Mutating a nanobody against a Demequina thioredoxin family protein

A tryptophan in a loop is the landmark of this site on the target, a thioredoxin family protein from Demequina.

Target sequence: MAPRVSLLVRAGCHLCADARALVEQECATADVDWREVDVDAHERLAERFGDEVPVVIVDQQVVGFWRIDPARLRAALQAGPGSVHA

Starting nanobody: QVQLQESGGGLVQAGGSLKLSCTASGLTSRIQDMGWFRQIARKKREFVASINKSGSETNYLDSVKGRFIISRDDAKNTLYLQMNSLKPEDTAVYYCAAEVAVTDGGRVHMEAYWGQGTQVTVSS

Here is the predicted structure of the unmutated complex.
């Protein structure tokens, strides 16, 4: 099964180390798997997201860009896959 | 939709100052964080500064810290970048960016919106 969380990054990305640290910490606390994806390994991702890295995606939804809001990430992790409002 | 329009770019001597503006229109109540990015010729776009919705948290690229000041005026839907002590290395196209909450099929996710850019040229 693919991880619920993807962190999209690029070489030379000034903000990506801070985003990685946040995702690692929040995912460990929530016991959720995550992966790091280099957008330049995928032409489509580089075109769509390359100028916007770091990007955090949870359950196929973009949760945030650049300086990721920890509260928003926690809420997305707690909602679980496929969660929608009633 | 959100639209962003930058202004205030131009030619300035090293050591000089410019103030960039970015006016947002459309569904501006959905805007969260905003920021400035720049692109030097033949390089990837790089982060310059960001500010959260309340204005309480700001972040800066190390090389501009102490020289550039980001601010926002939500009543005018406008983001600013005061650029002081400009160096030739600051020459770039400057882009305004907004993180926008979007509802699609009952789900909320974030999208990035960009302005068209404004040229800043710093001559020695």
């Amino acid at each position: 099964m693919a991880p619920r969380v993807s962190l999209l990054v690029r070489a030379g990305c000034h903000l990506c180390a801070d985003a990685r640290a946040l995702v690692e910490q929040e995912c460990a606390t929530a016991d959720v798997d995550w992966r790091e994806v280099d957008v330049d390994a995928h032409e489509r991702l580089a075109e769509r997201f390359g100028d916007e890295v770091p990007v955090v995606i949870v359950d196929q939804q973009v949760v945030g860009f650049w300086r990721i809001d920890p509260a928003r990430l926690r809420a997305a992790l707690q909602a679980g896959p496929g969660s929608v409002h009633a | 939709q959100v639209q962003l329009q930058e202004s205030g770019g131009g030619l300035v001597q090293a050591g000089g100052s410019l103030k960039l503006s970015c006016t947002a229109s459309g569904l501006t109540s959905r805007i969260q964080d905003m920021g400035w990015f720049r692109q030097i010729a033949r390089k990837k776009r790089e982060f310059v500064a960001s500010i959260n919705k309340s204005g309480s948290e700001t972040n800066y690229l190390d090389s501009v810290k102490g020289r550039f000041i980001i601010s926002r005026d939500d009543a005018k839907n406008t983001l600013y970048l005061q650029m002081n002590s400009l160096k030739p290395e600051d020459t770039a196209v400057y882009y305004c960016a907004a993180e926008v909450a979007v509802t699609d099929g009952g789900r909320v996710h974030m999208e990035a919106y960009w302005g068209q850019g404004t040229q800043v040229t710093v001559s020695s």

All structures and binding effects here are computed, not measured. Numbering is sequential along each chain, with no antibody scheme. Each variant mutates the binder and is compared with the running best, initially the starting nanobody.

Problem: True or false: N59→Y in CDR2 is predicted to cost some binding.

Solution: False; predicted binding improves, and Y59 is carried forward. Both side chains rest against target R67, but an aromatic ring may suit arginine's flat end better. Binder K44 also gains a salt bridge with target D40.

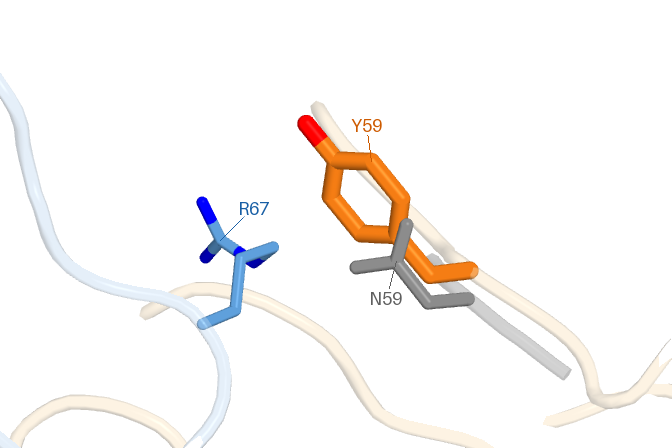
N59→Y beside target R67, with the old side chain gray, the new one orange and the target residue blue. Each close-up shows one of several predicted models, with close polar atoms joined by dashes; the text follows the consensus of the predictions, so the two can differ.

Problem: Can I order E111→D in CDR3 without expecting to lose binding?

Solution: No, predicted binding drops, so E111 stays. Either acid only grazes target F65, and the contacts do not explain the loss.

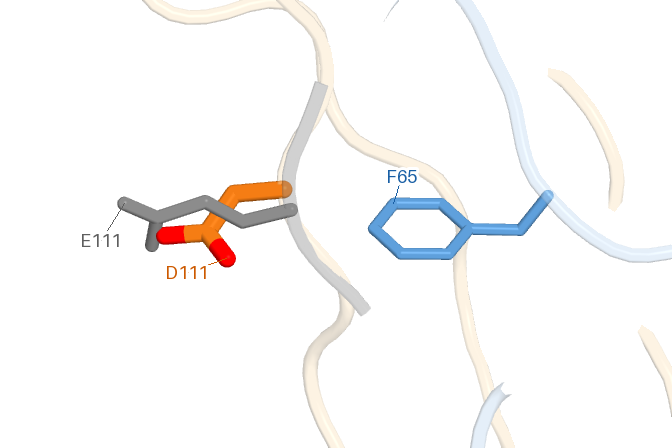
E111→D beside target F65.

Problem: Is the S50→L/A112→L variant predicted to hold the target more tightly?

Solution: Seemingly yes, and it becomes the running best. In CDR2, serine only brushes target R67, whereas leucine meets target L15 and W66. In CDR3, leucine keeps alanine's contacts with target E52, F65 and W66. Fuller hydrophobic packing probably helps, though neither mutation can be credited alone.

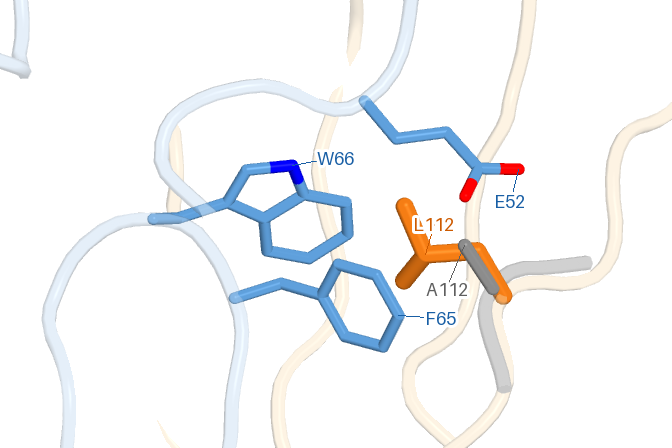
A112→L with target E52, F65 and W66.

Problem: True or false: R107→Y in CDR3 would weaken modelled binding.

Solution: False; modelled binding is about the same, and R107 stays. Arginine skims target Q61 and H85, and tyrosine only Q61, suggesting a peripheral position.

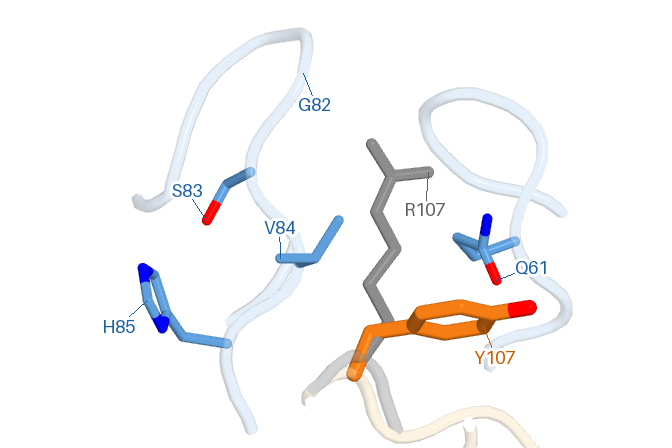
R107→Y with target Q61 and G82 through H85.

Problem: Can I order L112→F without expecting weaker binding?

Solution: No, predicted binding falls sharply, so L112 stays. Phenylalanine meets the same target E52, F65 and W66, but binder L50 loses target L15. The ring may be too bulky, shifting the interface.

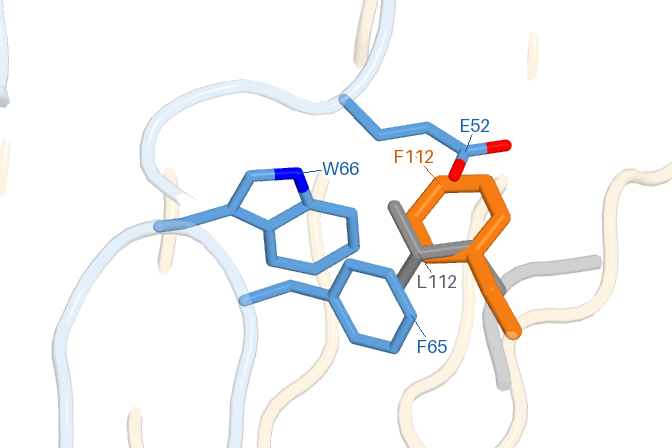
L112→F with target E52, F65 and W66.

Problem: Does the R107→E variant have a tighter predicted grip?

Solution: Seemingly not; its predicted grip is similar, and R107 remains. Glancing contacts with target Q61 and H85 become glancing contacts with S83 and H85, so even reversing the charge appears to matter little.

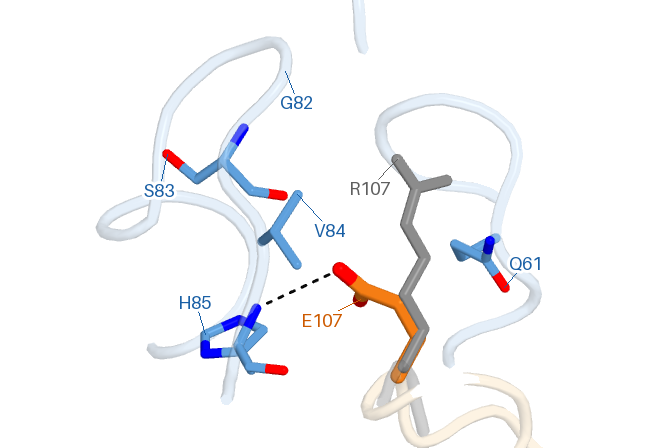
R107→E with target Q61 and G82 through H85.

Problem: True or false: L50→Y/A97→F is expected to cost binding.

Solution: True; the predicted loss is large, and the pair is dropped. Tyrosine trades leucine's contacts with target L15 and W66 for packing and a backbone hydrogen bond at target R67. In CDR3, phenylalanine touches target W66 as alanine does. The rings may crowd that tryptophan, but their effects cannot be separated.

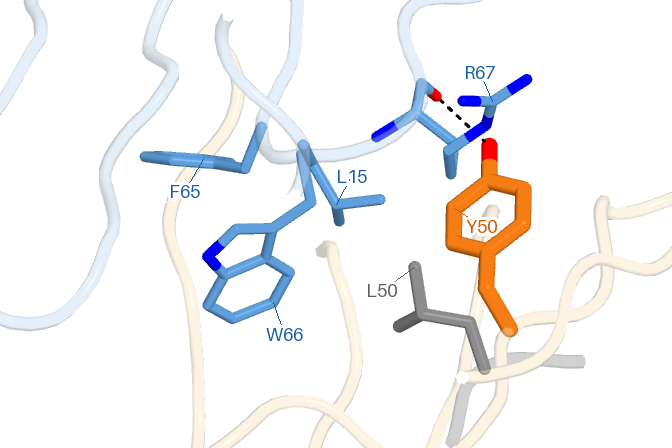
L50→Y with target L15, F65, W66 and R67.

Problem: Can I order D33→Q in CDR1 and expect to keep binding?

Solution: Yes, binding is predicted to improve, and Q33 joins the running best. Aspartate simply lies against target W66. Glutamine keeps that contact and hydrogen-bonds to the backbone of target F65 and R67, plausibly because it reaches farther and can donate hydrogen bonds.

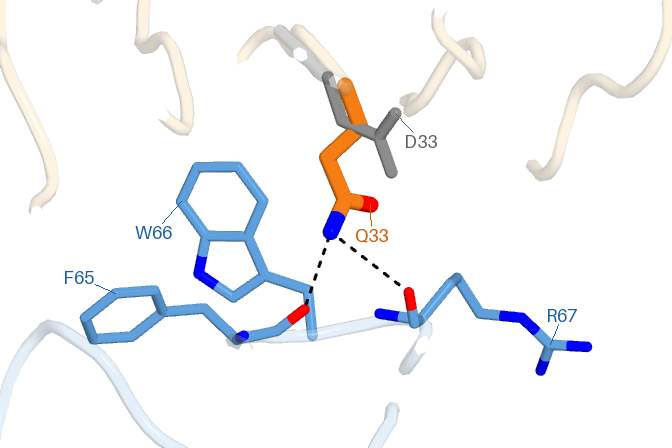
D33→Q with target F65, W66 and R67.

Problem: Is the Y59→W variant expected to hold on more tightly?

Solution: Seemingly not; its computed grip is similar, and Y59 stays. Either ring leans on target R67, so the larger one apparently adds little.

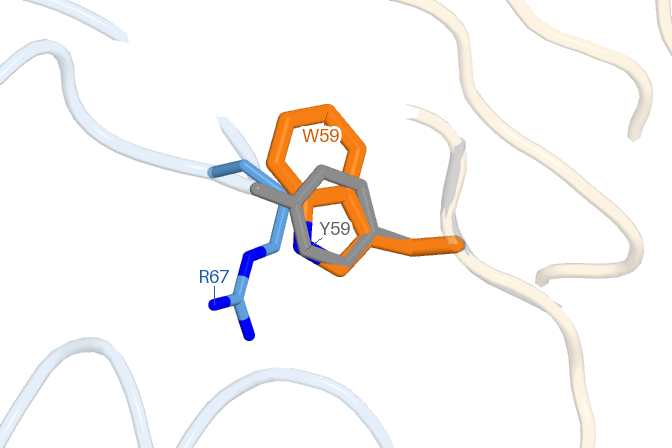
Y59→W beside target R67.

Problem: True or false: M110→L in CDR3 would reduce predicted binding.

Solution: True, predicted binding weakens, so M110 stays. Leucine preserves the backbone-to-backbone hydrogen bond with target V62 and contacts with V63, F65 and R72, but misses G64. Binder E99 also loses its salt bridge with target R72. Flexible, unbranched methionine may fit this strand better.

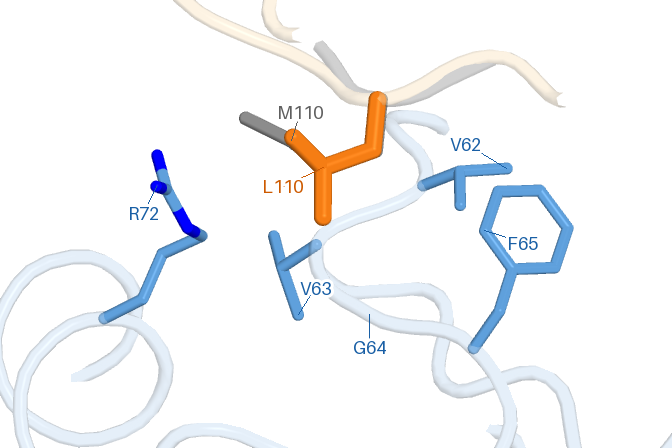
M110→L with target V62 through F65 and R72.

Problem: Can I order E111→M without expecting a loss?

Solution: Yes, binding is predicted to hold steady, though the running best keeps E111. Methionine, like glutamate, hardly reaches target F65, suggesting that the charge here is dispensable.

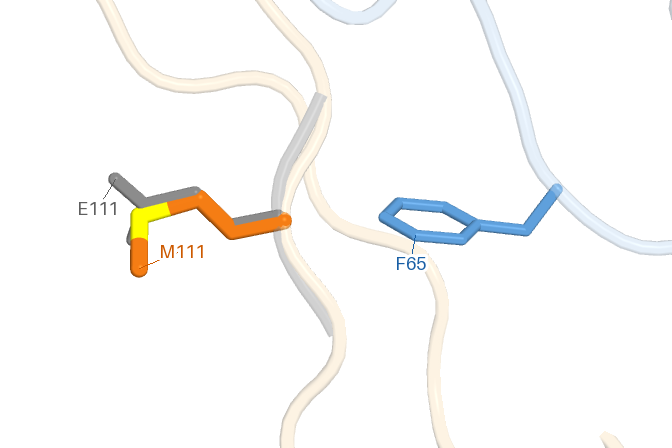
E111→M beside target F65.

Problem: Does E99→N in CDR3 tighten the modelled grip?

Solution: Seemingly not; the modelled grip loosens greatly, so E99 stays. Glutamate lies against target F65, hydrogen-bonds to its backbone and forms a salt bridge with target R72. Asparagine touches target F65 and W66 but makes neither polar link, probably because it is shorter and neutral.

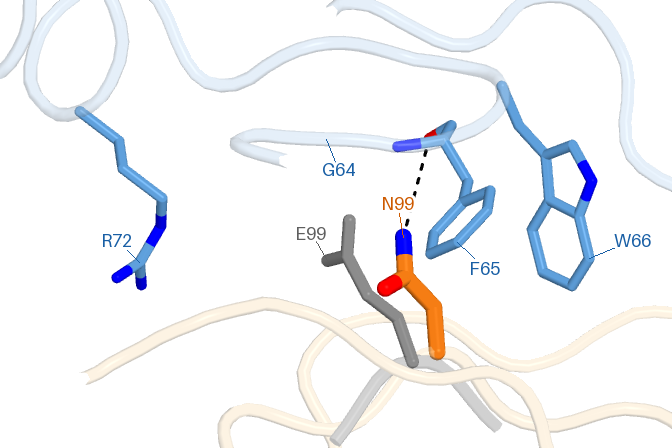
E99→N with target G64, F65, W66 and R72.

Problem: True or false: E99→I is predicted to cost binding.

Solution: True; predicted binding is far weaker, and the variant is dropped. Isoleucine contacts target F65 and W66, but its nonpolar side chain cannot reproduce glutamate's hydrogen bond or salt bridge.

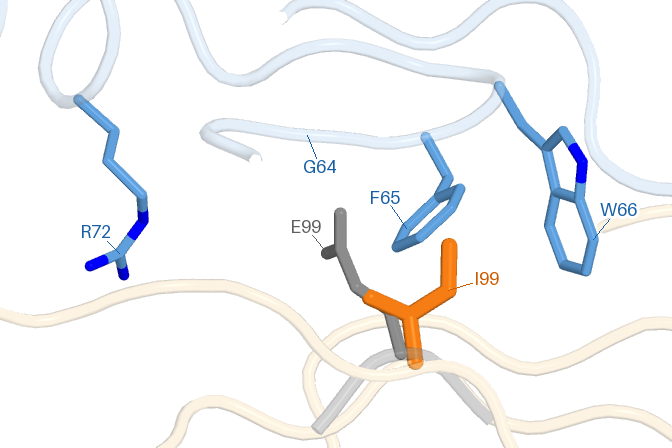
E99→I with target G64, F65, W66 and R72.

Problem: Can I order E99→Q and expect binding to hold?

Solution: No, predicted binding drops, though less steeply than with asparagine or isoleucine, and E99 remains. Glutamine keeps the packing and hydrogen bond at target F65 but lacks the salt bridge with target R72, suggesting that the charge matters. Binder Q33 also loses its hydrogen bond to target F65.

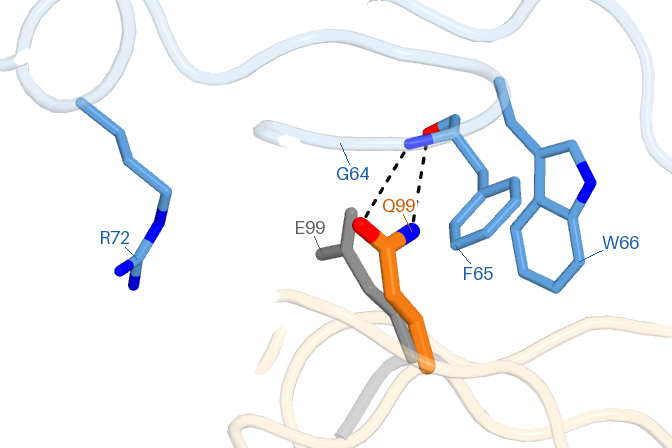
E99→Q with target G64, F65, W66 and R72.

Problem: Is the E99→Y/L112→T variant predicted to hold on more tightly?

Solution: Seemingly not; its predicted grip is much looser, and neither mutation is kept. It removes the charge facing target R72 and shrinks the side chain against target E52, F65 and W66. Its placement is too uncertain for contacts to explain the result.

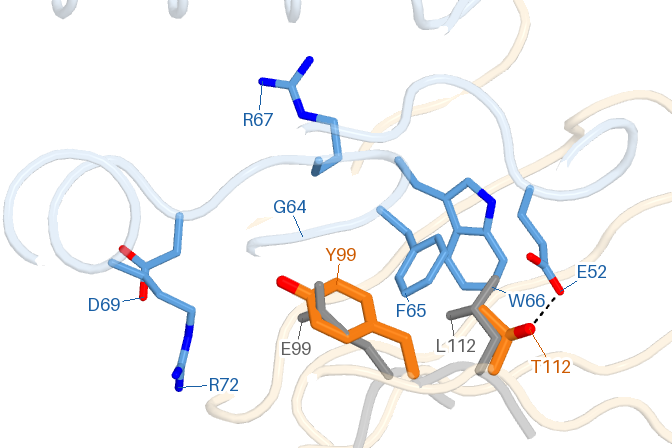
E99→Y/L112→T with target residues including E52, F65, W66 and R72.

Problem: True or false: E99→K/R107→H would cost computed binding.

Solution: True; computed binding falls steeply, and the pair is dropped. Lysine hydrogen-bonds to the backbone of target F65 and R67, but forfeits the salt bridge and may repel target R72. Histidine loses arginine's faint touch on target Q61, and binder M110 loses its backbone bond with target V62. Lysine is the likelier cause, although it is not tested alone.

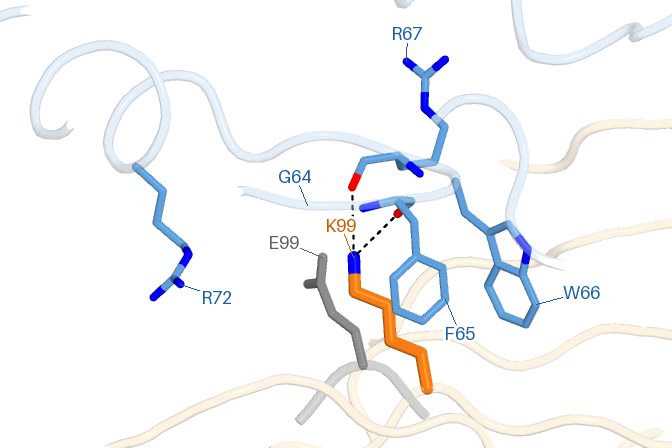
E99→K with target G64 through R67 and R72.

Problem: Can I order E99→K/L112→F without expecting to lose binding?

Solution: No, a large drop is predicted, and the running best stands. No reliable arrangement emerges, so the new contacts are unknown. The variant reverses the charge facing target R72 and adds a phenylalanine already disfavored on its own.

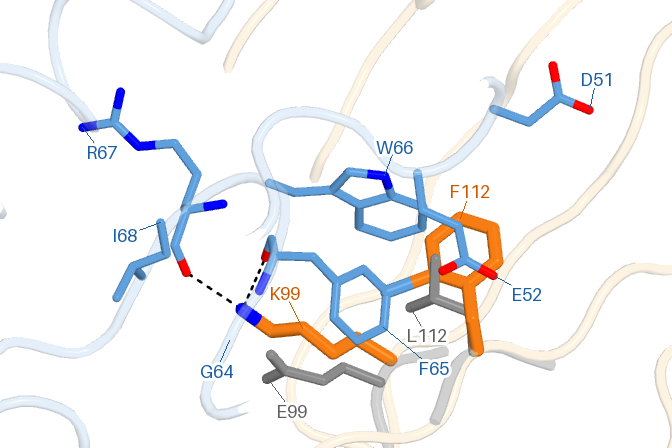
E99→K/L112→F with target residues including E52, F65, W66 and R67.

The best design overall carries D33→Q/S50→L/N59→Y/A112→L. It is predicted to bind far better than the start, with a confidently modelled interface.

Final sequence: QVQLQESGGGLVQAGGSLKLSCTASGLTSRIQQMGWFRQIARKKREFVALINKSGSETYYLDSVKGRFIISRDDAKNTLYLQMNSLKPEDTAVYYCAAEVAVTDGGRVHMELYWGQGTQVTVSS

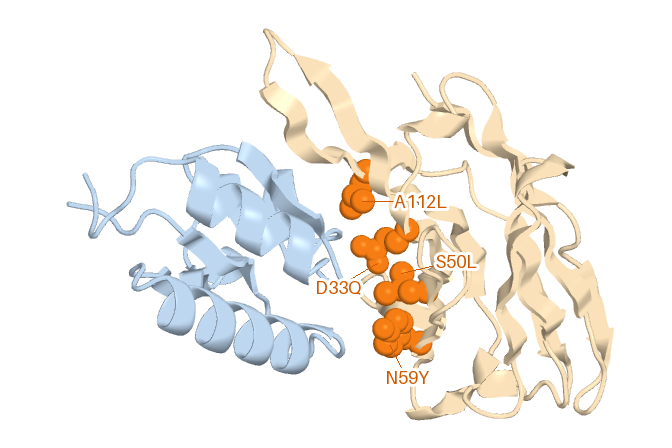
The whole final complex, with the target pale blue, the binder pale orange and the side chains that differ from the start as orange spheres.

The predictions favor a binder that surrounds target W66 with hydrophobic side chains while hydrogen-bonding to the neighboring backbone. Binder leucines at 50 and 112, introduced together, cover target L15, F65 and W66, alongside binder F37, F47, A97 and W114. Glutamate at 99 pairs with target R72 and bonds to the F65 backbone, and glutamine at 33 reaches the same loop. Methionine at 110 suits the target strand from V62 to F65, and an aromatic ring at 59 suits target R67.

The predictions disfavor replacing binder E99, even with glutamine, as well as leucine at 110, phenylalanine at 112 and rings at 50 and 97 together. Binder positions 107 and 111 offer no predicted gain among the mutations tried, and aspartate at 111 is best avoided.